The starting design was a nanobody modelled against CueR, an HTH-type transcriptional regulator from Enterobacterales. It sat across a largely helical surface of the target, using its framework as well as all three CDRs.

The target sequence: MNISDVAKKTGLTSKAIRFYEEKGLVTPPLRSENGYRSYNQQHLDELTLLRQARQVGFNLEECRELIFLFNDPSPAQRRRETPDAGESRGN

The starting nanobody: EVQLVESGGGLVQPGGSLRLSCAASDYISSFNLMGWYRQAPGKGREFVAAILRNGGTLYADSVKGRFTISRDNSKNTVYLQMNSLRAEDTAVYYCAAVRERYVLTSYWGQGTQVTVSS

Folding the sequences together gives this model.
């Protein structure tokens, strides 16, 4: 999915999408062989949440906090947080 | 050591209402943001609602107009008022918070079950 497709789906401009990437607010997109940005569903979900938050007046730091929590693997996600003793302790 | 404890879940008929509570073991004014997420069986986690320290709120489109997030600093409690409940609202609801001292740190409750069934 290219930046133009993401802009249409999220209601953001391509300029705004690049701005959020530059500020470290979203997971950076992958680059194709031609150097174009390539976005997946996770990027789309983050950008959609950012658009909604900005529309109601969240500033950039508040958006950063929101995205951090949105992407945080909670203790309830057993698949990713299965405590492997060696892995959890950094052995 | 912050603890978040959800309560107020239960069984309710479609069109009914529930009020969830999230009691914090620390002053809720110390958190930059608090919110609610939910997870239905066999599905990924879904954002529901958030409230900022300054009182600003955000809702997922699926709940906007039906759910209201609020807080009472004197009780160290955040609430989720859920009206016009539907079967698709059935999930475990989790309270969450974020605070930044030197780094961003997240806190999660253990969850409360909400079941909407006729």
């Amino acid at each position: 999915m290219n930046i133009s497709d993401v802009a249409k789906k999220t209601g953001l401009t391509s300029k705004a999408i690049r701005f959020y990437e530059e500020k470290g607010l979203v997971t950076p997109p992958l680059r194709s062989e031609n150097g174009y940005r390539s976005y997946n569903q996770q990027h789309l979900d983050e950008l959609t949440l950012l658009r909604q938050a900005r529309q109601v007046g969240f500033n950039l730091e508040e958006c950063r906090e929101l995205i951090f929590l949105f992407n945080d693997p909670s203790p309830a996600q057993r698949r990713r947080e299965t405590p492997d003793a060696g892995e959890s302790r950094g052995n | 050591e912050v603890q978040l404890v959800e309560s107020g879940g239960g069984l309710v008929q479609p069109g009914g209402s529930l009020r969830l509570s999230c009691a914090a073991s620390d002053y809720i004014s110390s958190f930059n943001l608090m919110g609610w997420y939910r997870q239905a069986p066999g599905k990924g986690r879904e954002f529901v609602a958030a409230i900022l320290r300054n009182g600003g709120t955000l809702y997922a489109d699926s709940v906007k107009g039906r759910f209201t997030i609020s807080r009472d600093n004197s009780k160290n409690t955040v609430y989720l008022q859920m009206n016009s409940l539907r079967a698709e609202d059935t999930a475990v609801y989790y309270c969450a918070a974020v605070r930044e001292r030197y780094v961003l740190t997240s806190y999660w409750g253990q969850g409360t079950q909400v079941t909407v069934s006729s």

Residues are numbered sequentially along each chain rather than by an antibody scheme. Every structure and binding effect here was computed, and none was measured.

The nanobody's Y37, F47, A96 and W108 gathered around the target's L69 and F70, while its L52 and L58 leaned on target F58. Binder N32 hydrogen-bonded to target E65, and binder S106 to target D72. The nanobody's E100 lay near two like charges, target E61 and E65.

We begin with N32Y/L58I. N32, in CDR1, held target E65, and L58, in CDR2, rested on target Q52, A53 and F58. Following these replacements, the complex showed greatly impaired predicted binding. No reliable pose emerged, so there were no new contacts to read. A bulky ring may have disrupted the bond to E65, though either replacement could have been responsible.

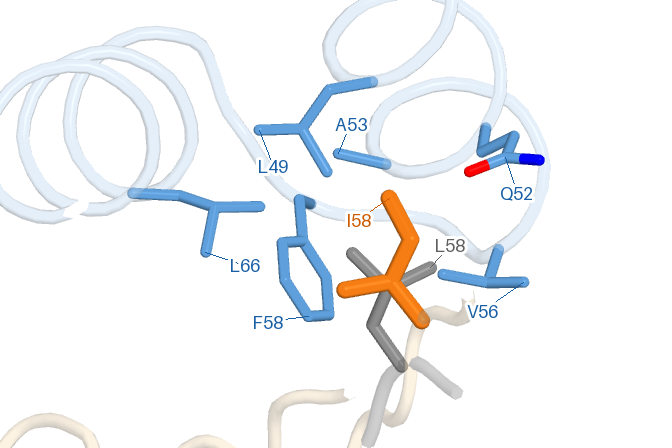
L58I near target Q52, A53 and F58, with the old side chain gray, the new one orange and target residues blue. Here and below, any dashes link polar atoms that lie close in one sampled model; a bond that most other predictions lack is treated as absent in the text.

Next came G56R, at a CDR2 glycine that only grazed target F58. For this variant, predicted affinity stayed about level with the starting design. The arginine lay against target G57 and F58 and hydrogen-bonded to the G57 backbone. Perhaps ordering a long, flexible side chain cost as much as those contacts returned.

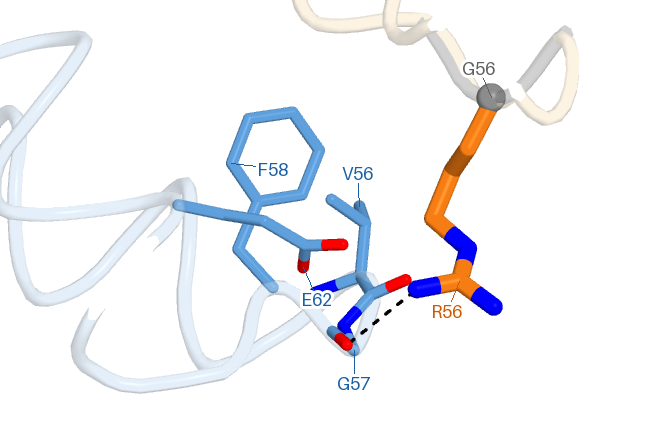
G56R near target G57 and F58, with the old binder laid onto the new pose.

L104F/S106G changed CDR3, where L104 touched target F68 and S106 bonded to target D72. The computed call was no real difference. The phenylalanine spread across target R64, E65 and F68, while the glycine gave up the hydrogen bond. Both changes might have been neutral, or they might have cancelled.

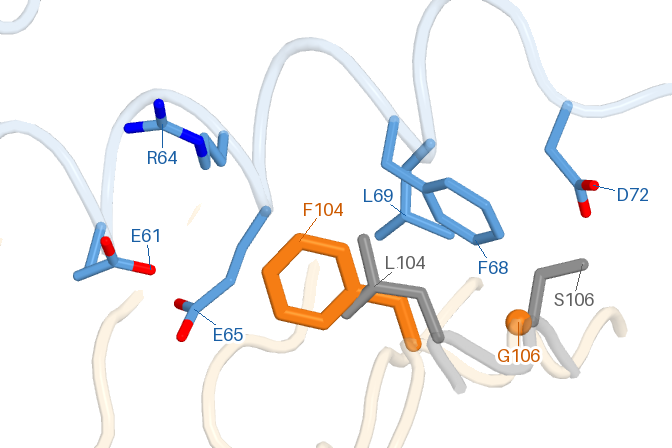
L104F/S106G near target R64, E65, F68 and D72.

N32M/S106N replaced the binder's hydrogen-bond partners for target E65 and D72. Under this pair, predicted affinity went down sharply, and the model found no dependable pose. Methionine cannot donate asparagine's hydrogen bond, and this was a second collapse involving N32, but the effect of S106N could not be separated out.

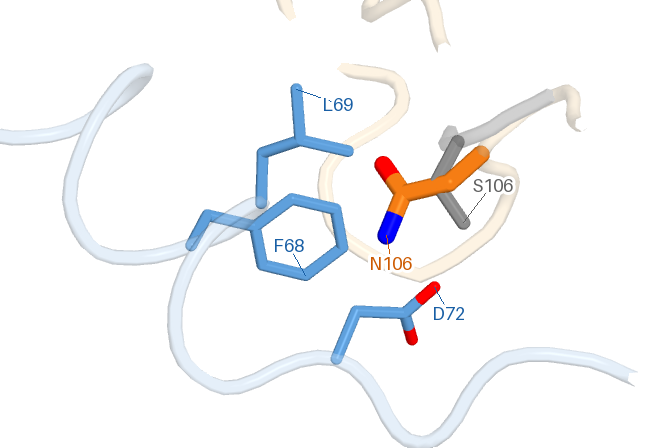
S106N near target F68, L69 and D72, with the variant laid onto the earlier design's pose.

In N54R/L58I, the outgoing asparagine just brushed target E62, and the leucine sat on target Q52, A53 and F58. This variant's modelled affinity probably stayed level with the start. The arginine made a salt bridge with target E62 and bonded to the G57 backbone, and the isoleucine added target V56, all without evident gain. Isoleucine's acceptability here cast more suspicion on N32Y in the first variant.

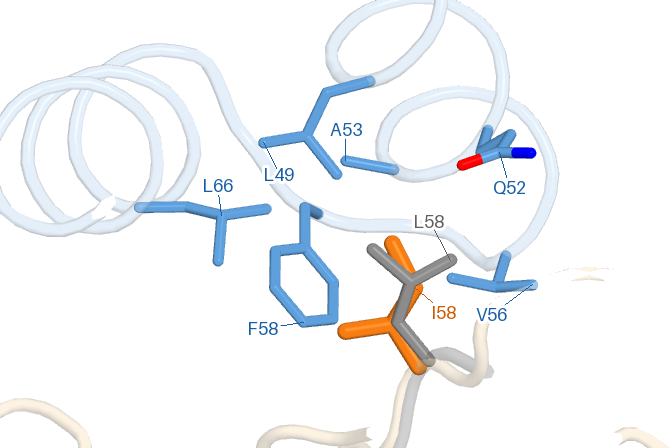
L58I beside target Q52, A53, V56 and F58.

Then S106G was tried alone, again at the serine bonded to target D72. With it applied, binding was predicted to be enhanced, and this became the best design so far. The glycine made only glancing contact with target F68, L69 and D72, so the contacts did not explain the gain. The serine's bond was evidently dispensable, and L104F may have masked the benefit earlier.

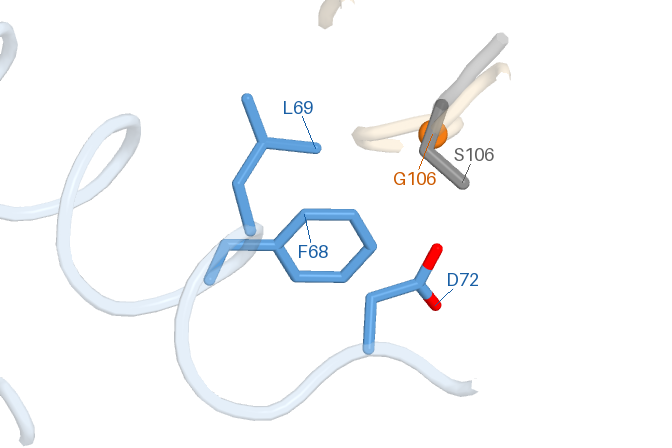
S106G near target F68, L69 and D72.

On that background came G56A/A97N. G56 had no stable contact, and A97, in CDR3, skimmed target L69. Following the pair, the complex showed essentially unchanged predicted binding, so neither was kept. Both new residues remained at the fringe of the interface, which may explain the indifference, although binder N32 moved its hydrogen bond from target E65 to E62.

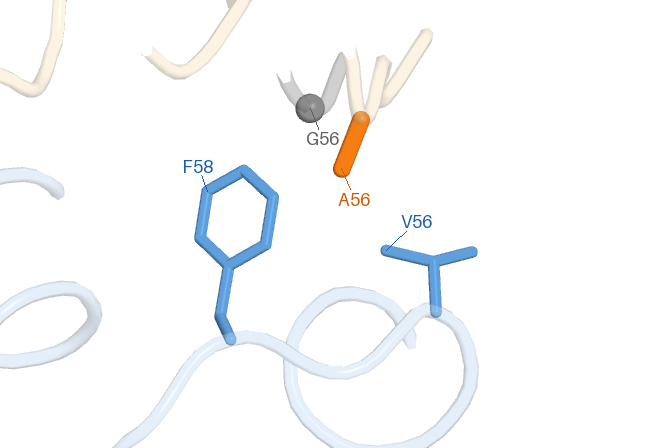
G56A near target V56 and F58.

L33F/A96S altered two hydrophobic contacts, L33 on target L66 and A96 on target L69. For this variant, predicted affinity fell relative to the best design so far. The phenylalanine reached target E65, L66 and L69, and the serine stayed on L69, but binder V98 lost its contact with that leucine. The ring may have crowded the patch, or a hydroxyl may have suited it poorly.

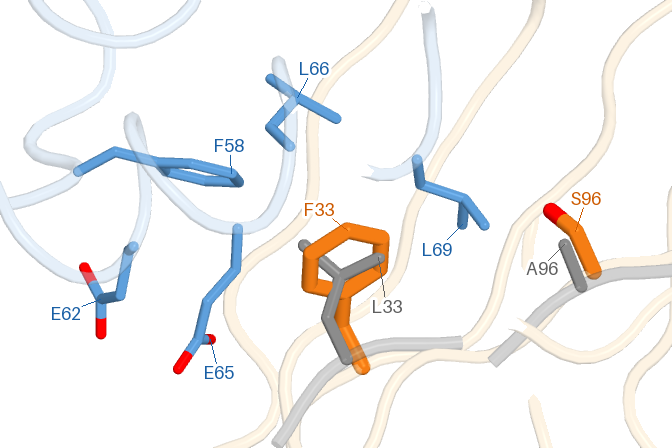
L33F/A96S near target E65, L66 and L69.

Next was L58V/G106K. The leucine covered target Q52, A53, V56 and F58, while the glycine hardly met target F68, L69 and D72. The computed call was better, and both replacements were carried forward. The pose shifted, the valine kept the leucine's partners, and binder D61 gained a salt bridge with target R51. The lysine lay along target F68 and L69 and hydrogen-bonded to their backbone. Backbone carbonyls at the end of a helix welcome a positive charge, a plausible benefit, though the credit belonged to the pair.

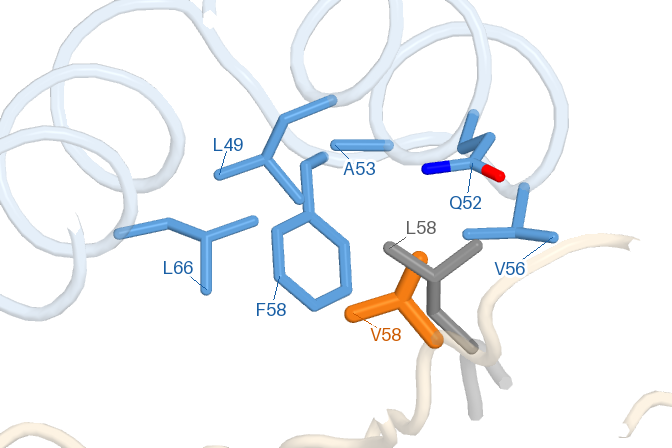
L58V beside target Q52, A53, V56 and F58.

G56R returned in G56R/Y102E. The glycine lightly touched target F58, and Y102, in CDR3, had no lasting contact. Under these replacements, predicted affinity went up, giving a new best design so far. The pose moved again, and the arginine settled on target G57 and F58, now bonding to the backbone of target V56. The glutamate found no steady partner. Since G56R alone had been neutral, the gain could have come from the new background, an indirect effect of Y102E, or both.

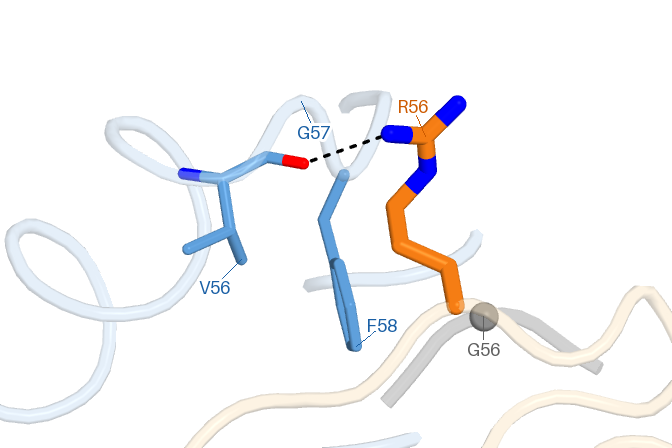
G56R beside target V56, G57 and F58.

G35K/K106Y changed a glycine at the edge of target L69 and the lysine that held target F68 and L69. This variant's modelled affinity probably sank far below the best design so far. No convincing pose was found. A lysine might not have fitted in the glycine's space, and tyrosine removed the charge at position 106; either could have mattered.

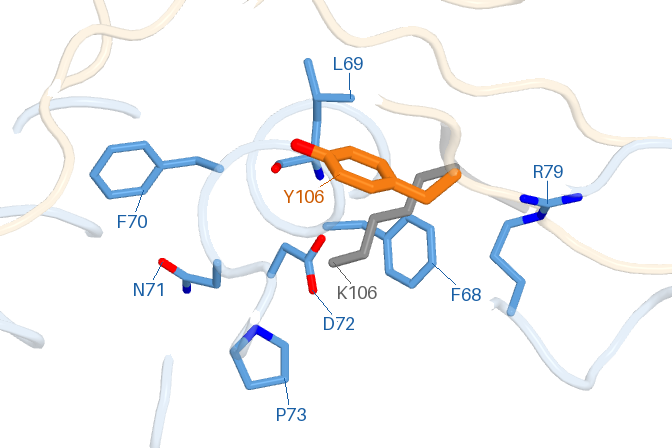
K106Y near target F68, L69 and D72, with the variant laid onto the earlier design's pose.

R101W/K106F replaced that same lysine, along with a CDR3 arginine that grazed target A85. With these applied, predicted binding was greatly reduced. The tryptophan made no consistent contact, and the phenylalanine touched target F68 and L69 without the backbone bond. Elsewhere, binder L33 lost target L69 and binder F47 lost target F70, despite new framework hydrogen bonds. Both aromatics at position 106 had now accompanied large losses, suggesting that bulk could not stand in for lysine, though neither was tested alone.

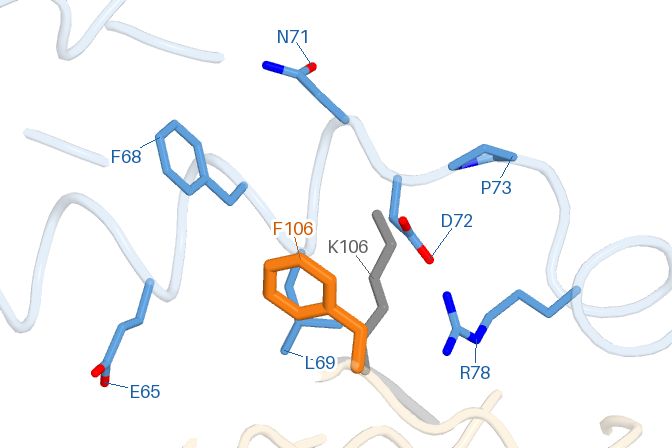
K106F near target F68, L69 and D72.

V98S/T105Y stayed within CDR3, where V98 rested on target F68 and L69, and T105 brushed target F68 and T82. Following this pair, the complex showed improved predicted binding, and both were retained. The serine hydrogen-bonded to target E65, while the tyrosine only skimmed F68. In the shifted pose, binder A50 and A96 reached target F70, and binder E100 no longer lay close to target E61 and E65. A new bond and less repulsion were plausible reasons, without either replacement being isolated.

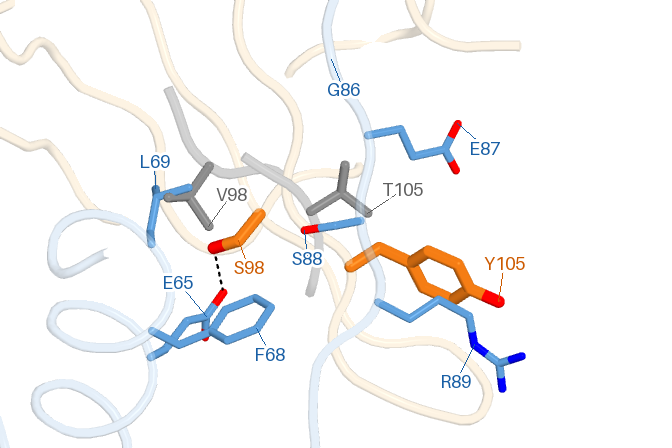
V98S/T105Y near target E65, F68 and L69.

Then came L33V/S98N. The leucine spanned target E65, L66 and L69, and the serine bonded to E65. For this variant, predicted affinity fell, so the previous design stood. The pose shifted, the shorter valine lost target L66, the asparagine bonded to the backbone of E65, and binder A96 left target F70. Looser hydrophobic packing may have outweighed a new salt bridge between binder R56 and target E62.

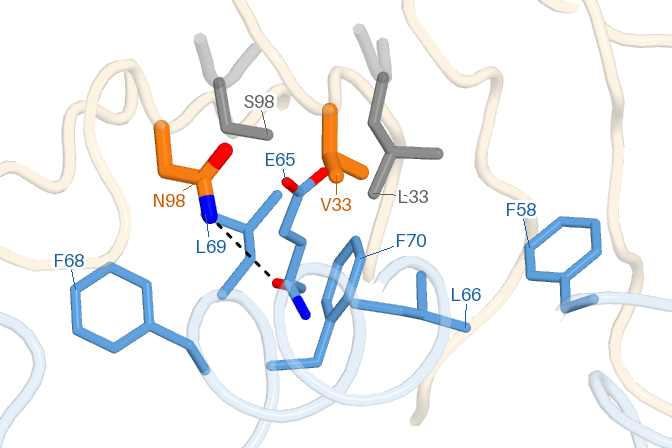
L33V/S98N near target E65, L66 and L69.

In V58L/L104V, the outgoing valine touched target Q52, A53, V56, F58 and L66, and the outgoing leucine touched target E65 and F68. The computed call was much worse. Leucine at 58 kept the same neighbours, but binder D61 lost its hold on target R51 and Q52, and valine at 104 no longer reached E65. The larger residue at 58 may have displaced D61, although the shortening at 104 could also have contributed.

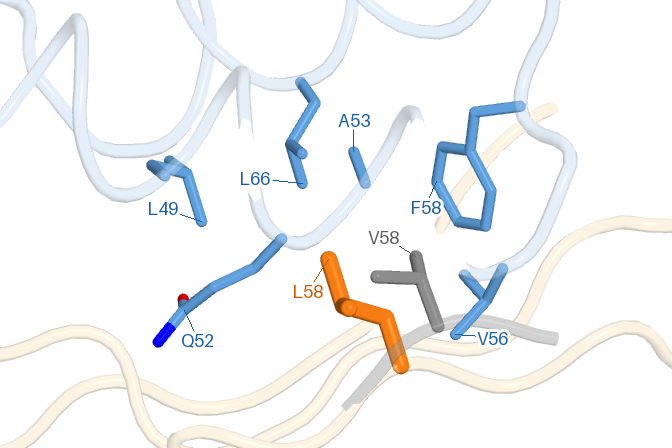
V58L beside target Q52, A53, V56, F58 and L66.

V58Q changed only that valine, in its pocket between target Q52, A53, V56, F58 and L66. Under this replacement, predicted affinity went down steeply, and no trustworthy pose remained. Here a single change was responsible, probably because a longer, polar side chain was ill suited to a mostly hydrophobic pocket.

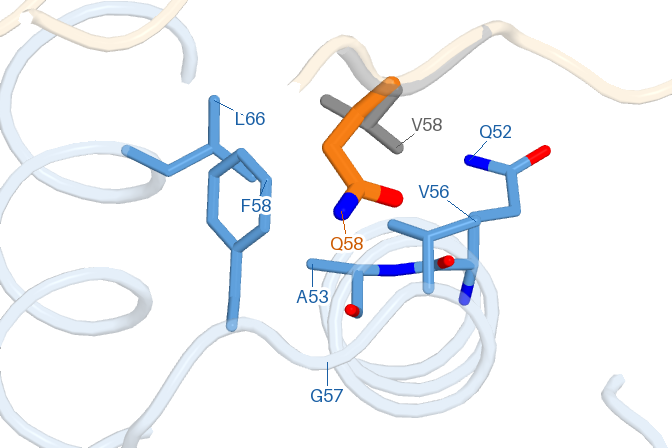
V58Q near target A53, V56, F58 and L66, with the variant laid onto the earlier design's pose.

The best design overall was therefore the one reached with V98S/T105Y. It carried G56R/L58V/V98S/Y102E/T105Y/S106K, had a confidently modelled interface, and was predicted to bind far better than the start.

Its sequence: EVQLVESGGGLVQPGGSLRLSCAASDYISSFNLMGWYRQAPGKGREFVAAILRNGRTVYADSVKGRFTISRDNSKNTVYLQMNSLRAEDTAVYYCAASREREVLYKYWGQGTQVTVSS

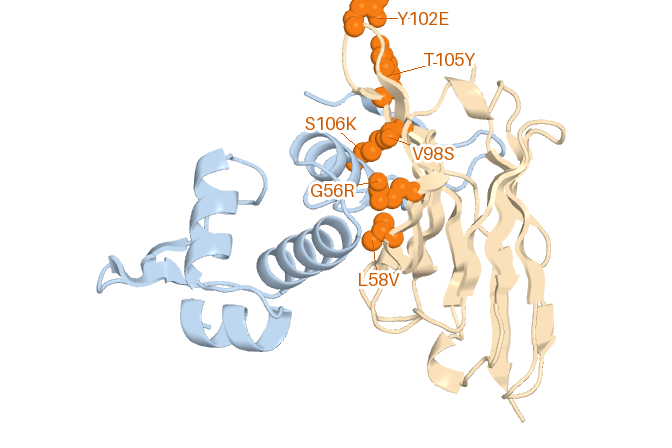
The whole final complex, with the target pale blue, the binder pale orange and side chains that differ from the start as orange spheres.

So what did this target want? The predictions favored hydrophobic cover over its L66, F68, L69 and F70, supplied by binder L33, Y37, F47, A50, A96 and L104. They favored a compact, nonpolar residue at binder position 58, with valine the one retained, flanked by L52 and R56 on target F58. Around that core they favored small polar residues at binder positions 32 and 98 facing target E65, lysine at 106 against the backbone of target F68, and salt bridges from binder D61 to target R51 and from binder R45 to target D72.

The clearest thing to avoid was glutamine at binder position 58. More tentatively, because these changes came in pairs, the predictions disfavored larger residues at 32, lysine at 35, resizing L33, shortening L104 and aromatics at 106. Extra contacts at the rim did not reliably improve predicted binding.